Researcher: The target is imidazole glycerol phosphate synthase subunit HisH from Candidatus Portiera aleyrodidarum.

Target sequence: MTIIIVDYGVGNLYSVANAIKKVTNENVIVSNKAKDIKNANRIILPGQGAIKDCINGLKKKELYWLIKDLIYKNNKPILGICIGQHLFMESSEENNSVFCINYIPGIVKKYNNKNYNLNFKIPHIGWNVVYKYNDHPIWRGIKSGSRFYFVHSYYVKSKFKKNIFGITEYGGRRANVIIGYNSIITVQFHPEKSSFIGLKFLKNFIRWEP

Starting minibinder: FYDDFFEDFDFDEEMALEFLLENVMDFYQEFMEALGNNDLTPEEREMALRQYLENIRENYRQFREFVQ

Predicted structure:
């Protein structure tokens, strides 16, 4: 079994790789080559920075269309982390609005604190509770209300409740922080930075058979 | 959580302690980078420290749940 962490030019790739290696003895590779992605059994899409740069980086390596083809043609498990969650949505308000893969119905919105008290800061940084919404194998051994590490200024608003598996509250908003469909599961938080509970989440992904 | 974590990870208490300490070092590095990369106000410096302390507190809380 091979687990690929897709390298599309930016991000915390080695922190993700190191975290995955703590929860499996399977082969873990970091690569941006289409052949490696096609041959892997599980795919992790990390991401940091701007969504536009992430999409452009994927397109330059012909990976954007490969990923779209894979999600429509097979049940290969894919984990999207942070910007890798936003990638699967219809569009994002970031970068003066950007179209995304449009696999999971919904949009990515910017937090707005002009109508809230001064204790609300953007970006959302730090530990916050994540409540279970719909059940999913990713929750195995993880209690609703467990704390995960967040760092983001944009959040997902899913069109359909059936795609929501976890939520958090921040800035007077209910953000949809675990979103999924078919063999795709995505998170707004960083399991690789979320200590022991983050490792449990990653282990659950590795053993998930959609 | 306890049963699944032990069975699935082959994690003993020594490995858990090593992981706890690795996380502390990672959070410390992030804290030091925050202090060095910007012209911070005193308030921003205090916020960075508070974030670091929250990180190691939560890391330790999760470690205690693992060993108990």
């Amino acid at each position: 079994m091979t687990i690929i962490i897709v390298d599309y030019g930016v991000g915390n790739l080695y922190s993700v790789a190191n975290a995955i290696k703590k929860v499996t003895n399977e082969n873990v590779i970091v690569s941006n080559k289409a052949k490696d992605i096609k041959n892997a059994n599980r795919i992790i899409l990390p991401g940091q920075g701007a969504i536009k740069d992430c999409i452009n980086g994927l397109k330059k390596k012909e990976l954007y269309w490969l990923i779209k083809d894979l999600i429509y043609k097979n049940n290969k498990p894919i984990l999207g982390i942070c910007i890798g969650q936003h990638l699967f949505m219809e569009s994002s308000e970031e970068n003066n609005s950007v179209f995304c893969i449009n696999y999971i119905p919904g949009i990515v919105k910017k937090y707005n604190n002009k109508n809230y008290n001064l204790n609300f800061k953007i970006p959302h940084i730090g530990w916050n509770v994540v409540y279970k919404y719909n059940d999913h194998p990713i929750w195995r051994g993880i209690k609703s209300g467990s704390r995960f590490y967040f760092v983001h200024s944009y959040y997902v608003k899913s069109k359909f409740k059936k795609n929501i598996f976890g939520i958090t509250e921040y800035g007077g908003r209910r953000a949809n922080v675990i979103i999924g469909y078919n063999s795709i599961i995505t998170v707004q938080f960083h399991p690789e930075k979320s200590s022991f509970i983050g490792l449990k989440f990653l282990k659950n992904f590795i053993r998930w058979e959609p | 959580f306890y049963d699944d974590f032990f069975e699935d990870f082959d994690f003993d208490e020594e490995m858990a302690l090593e992981f706890l300490l690795e996380n502390v070092m990672d959070f410390y590095q992030e804290f030091m980078e925050a202090l060095g990369n910007n012209d911070l106000t005193p308030e921003e410096r205090e916020m960075a420290l508070r974030q670091y302390l929250e990180n190691i507190r939560e890391n330790y809380r999760q470690f205690r749940e693992f060993v108990q």

Modeller: All structures and binding changes here are computed predictions, not experimental observations.

Researcher: What does L20K do, in the binder's second helix?

Modeller: It comes out behind in the prediction. L20 has no steady target contact, and lysine only grazes the target's F196. The binder's D8 also loses its backbone hydrogen bond to target K203. A charge may sit poorly beside an aromatic ring.

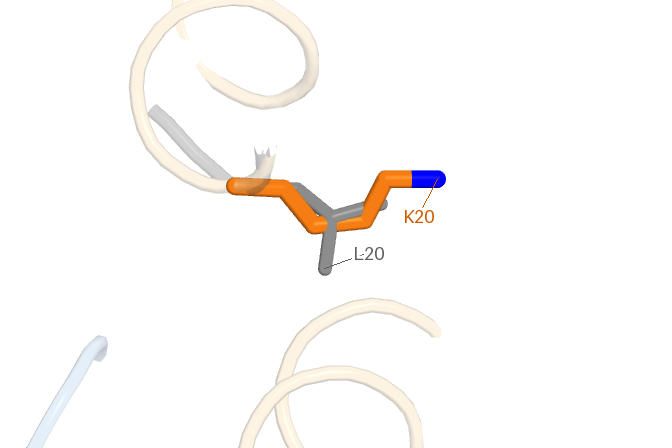
L20K, with no target residue near enough to draw; close-ups show old side chains in gray, new ones in orange and target residues in blue. Here and below, any dashes link polar atoms that lie close in one sampled model; the text goes by what most predictions agree on, which may be fewer bonds.

Researcher: And F9L/A16I/F66L, across the first loop and the second and third helices?

Modeller: It ranks about level, so the starting design remains the parent. L9 keeps the phenylalanine's packing against target L199, K200 and K203 but lets go of V23. I16 and L66 touch target F196, as their predecessors do. Gains and losses elsewhere may cancel.

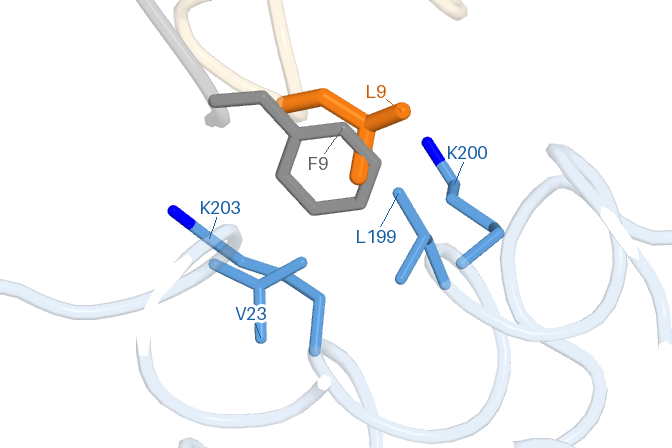
F9L with target V23, L199, K200 and K203.

Researcher: What about E30W in the second helix?

Modeller: The calculation disfavors it. E30 forms a salt bridge with target K193, whereas tryptophan finds no steady partner. The binder's N55 also loses its hydrogen bond to target W127. Giving up a charge pair for unused bulk is the likely cost.

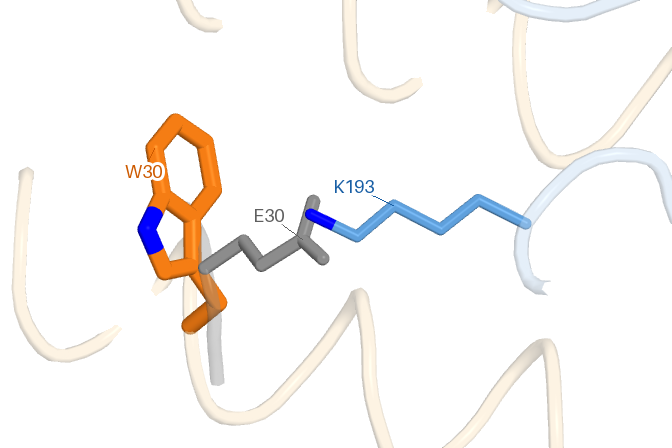
E30W with target K193.

Researcher: How does F19M fare, in the same helix?

Modeller: It ranks lower. F19 lies against target K22, S195, F196 and L199, and methionine keeps all but K22. The binder's F27 picks up target Y149 and K193, yet a flexible chain probably covers the patch at 19 less well than a flat ring.

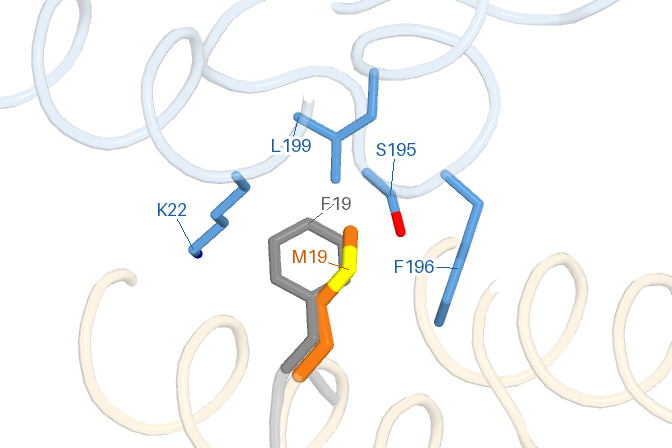
F19M with target K22, S195, F196 and L199.

Researcher: And N55S, in the third helix?

Modeller: That change is expected to enhance affinity, and the mutant becomes the parent. Serine keeps asparagine's hydrogen bond to target W127 and also packs against it, perhaps because a shorter side chain lets the ring sit closer. F27 gains target Y149 and K193, though it does that in F19M too, without a net benefit.

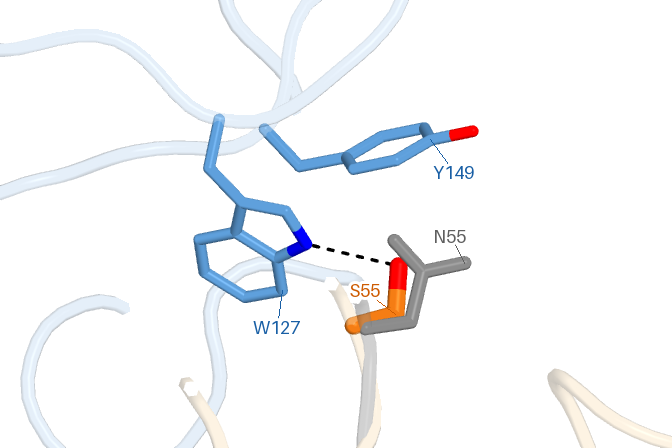
N55S with target W127 and Y149.

Researcher: On that parent, what does F5L/E54Y/Q62E give?

Modeller: It comes out far behind in the prediction, and the pose shifts. L5, in the first helix, adds contact with target F196 and I197, and Y54 still touches W127. E62 keeps glutamine's hydrogen bonds to the backbone of F196 and I197 but packs only on F196. Also in the third helix, S55 loses its hydrogen bond, and F63 and F66 leave F196. That helix seems to be unseated, but no single change can be blamed.

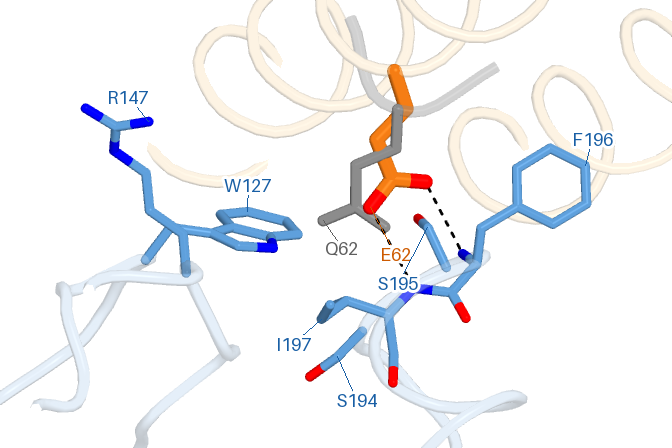
Q62E with target W127, R147, S194, S195, F196 and I197.

Researcher: What about F19Y/E58D/Q62N?

Modeller: The calculation disfavors it. Y19 and N62 keep their predecessors' contacts, and D58 adds a salt bridge with target R147. However, the binder's R57 comes near that same positive residue, while E54 and S55 stop packing on target W127. Repulsion and looser packing may outweigh the new bridge.

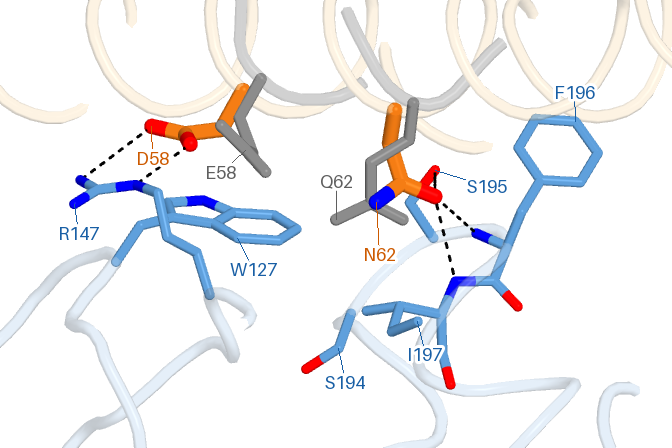
Q62N and E58D with target W127, R147, S194, S195, F196 and I197.

Researcher: And F9L/F11L/F66Y?

Modeller: This mutant comes out ahead in the prediction and is the new parent. In the first loop, F9 rests on target K22 and V23, whereas L9 lies against F196, L199 and K200. L11 and Y66 keep contact with F196. The binder's D8 regains its backbone hydrogen bond to target K203, and D10 forms a salt bridge with that lysine. The loop appears better seated, but the credit belongs to the set, and F9L was also in a mutant that ranked level.

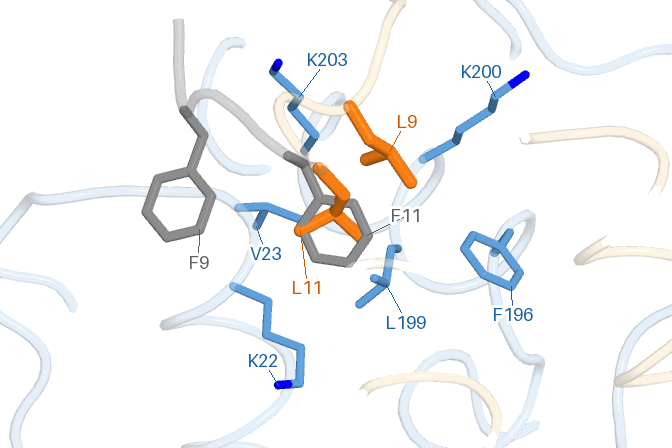
F9L and F11L, with the old binder laid onto the new pose, beside target K22, V23, F196, L199, K200 and K203.

Researcher: From there, how does D10E/F27I/E30L do?

Modeller: It is expected to reduce affinity. E10 preserves the bridge to target K203, but the second helix gives up F27's packing on W127, Y149 and K193, along with E30's bridge to K193. Neither I27 nor L30 makes steady contact. As with E30W, removing the acid plausibly contributes.

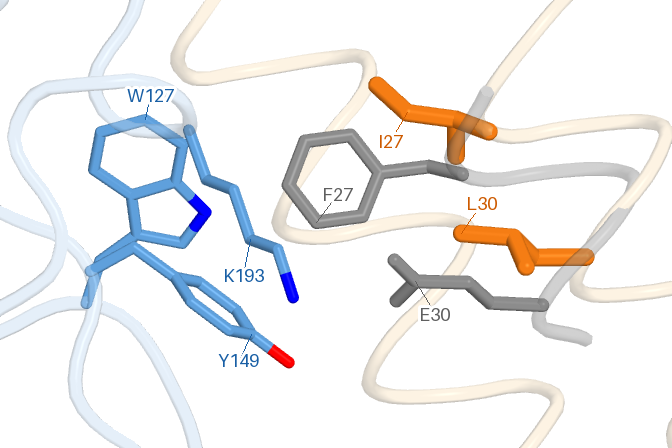
F27I and E30L with target W127, Y149 and K193.

Researcher: What happens with D4P/F6L/L20K?

Modeller: It ranks much lower, with a shifted pose. Positions 4 and 6, in the first helix, have no steady target contact before or after, while K20 now presses on target F196. D8 and D10 both lose their hold on target K203. Proline may disturb the helix leading into that loop, and L20K was already unfavorable alone, but their shares can't be separated.

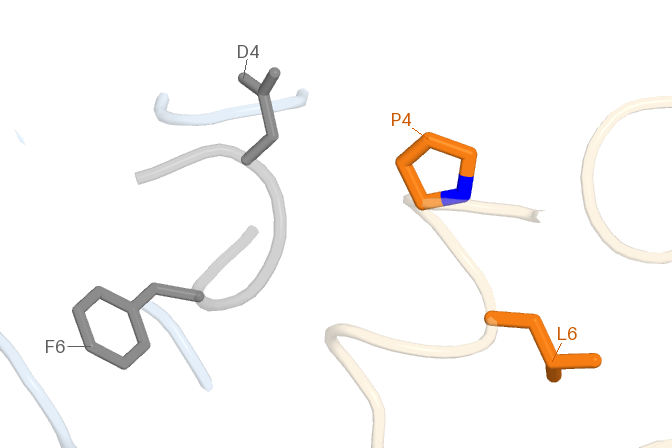
F6L and D4P, with the old binder laid onto the new pose and no target residue near enough to draw.

Researcher: And L9F/E22A/F63T?

Modeller: The calculation strongly disfavors it and yields no reliable bound arrangement, so I can't describe new contacts. In the parent, L9 packs on target F196, L199 and K200, E22 pairs with K22, and F63 touches F196. Earlier parents tolerate F9, which suggests that losing the acid, the ring at 63, or both matters.

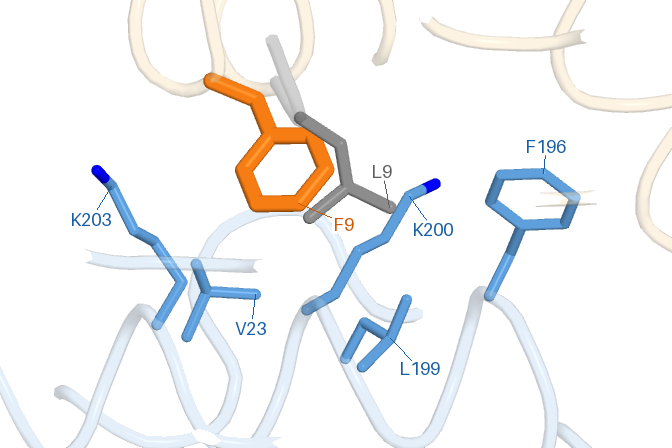
L9F with target V23, F196, L199, K200 and K203.

Researcher: What does N23M do, in the second helix?

Modeller: The predicted ranking hardly moves, and the parent stays. N23 just brushes target S195, while methionine packs against K193. That extra contact apparently adds little.

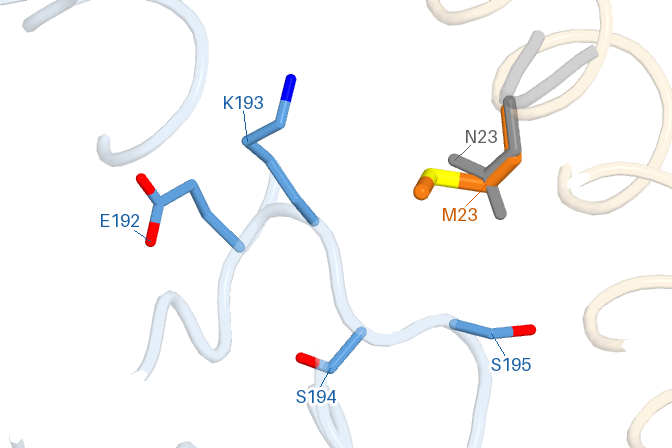
N23M with target E192, K193, S194 and S195.

Researcher: And I56L, in the third helix?

Modeller: It comes out about even in the prediction. Neither residue steadily touches the target, which fits a conservative swap outside the interface. D10's bridge to target K203 disappears without an evident penalty.

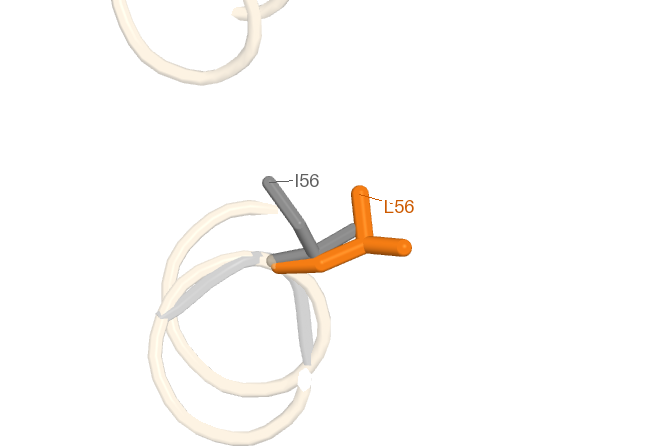
I56L, with no target residue near enough to draw.

Researcher: How about F19R?

Modeller: It ranks lower. Arginine hydrogen bonds to the backbone of target E192 and still touches F196 and L199, but loses K22 and S195. Together with F19M, this suggests that the ring's broad packing is hard to replace.

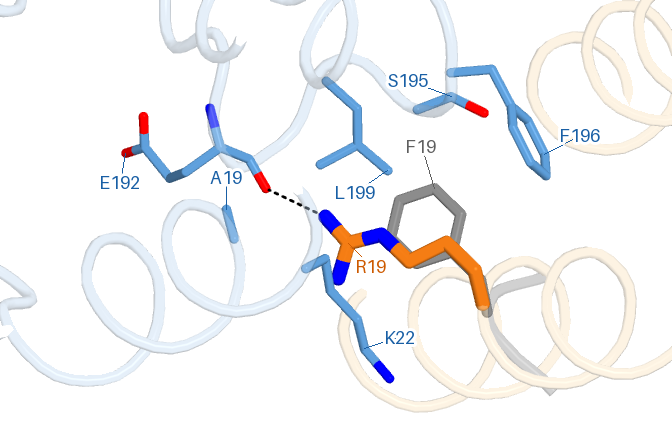
F19R with target A19, K22, E192, S195, F196 and L199.

Researcher: And N23M/A34R/D39G?

Modeller: Predicted affinity is essentially unchanged, so it isn't carried forward. M23 again packs on target K193. R34, in the second helix, only skims target I125, where alanine has no steady contact. Position 39, in a loop, has no lasting partner as either residue.

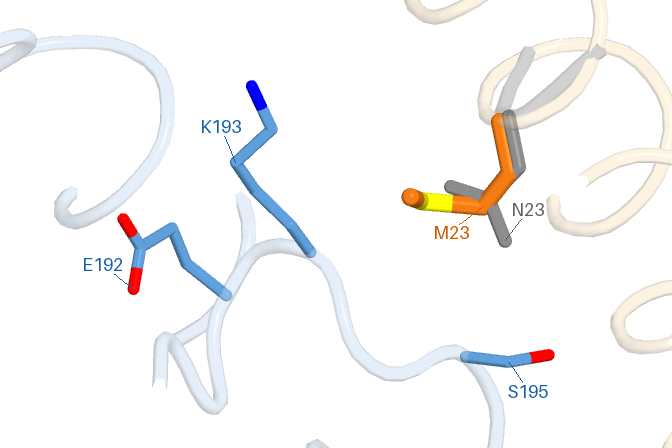
N23M with target E192, K193 and S195.

Researcher: Which design is best overall?

Modeller: The one carrying F9L/F11L/N55S/F66Y. It ranks higher than the start, and its interface is predicted with confidence.

Its sequence: FYDDFFEDLDLDEEMALEFLLENVMDFYQEFMEALGNNDLTPEEREMALRQYLESIRENYRQFREYVQ

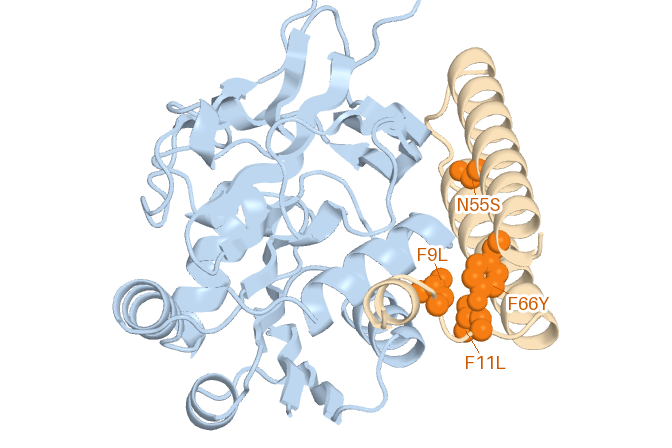
The final complex, with the target pale blue, the binder pale orange and side chains that differ from the start as orange spheres.

Researcher: So what does this target want from a binder?

Modeller: The predictions favor nonpolar cover around target F196 and L199. Binder L9, L11, A16, F19, F63 and Y66 supply it, and phenylalanine does better at 19 than methionine or arginine. Beside them, binder Q62 hydrogen bonds to the backbone of F196 and I197, and N59 to S195.

Around target W127, they favor a small hydrogen-bonding serine at binder 55, with E54 and E58 packed alongside and the ring of F27 spanning W127, Y149 and K193. Binder acids meet the target's lysines: E30 with K193, E22 with K22 and, seemingly less critically, D10 with K203.

They argue against lysine at 20, nonpolar replacements for E30, and combinations that loosen the third helix, though the evidence for F27, E22, Q62 and F63 comes only from combined changes. The swaps at 23, 34, 39 and 56 bring no predicted gain.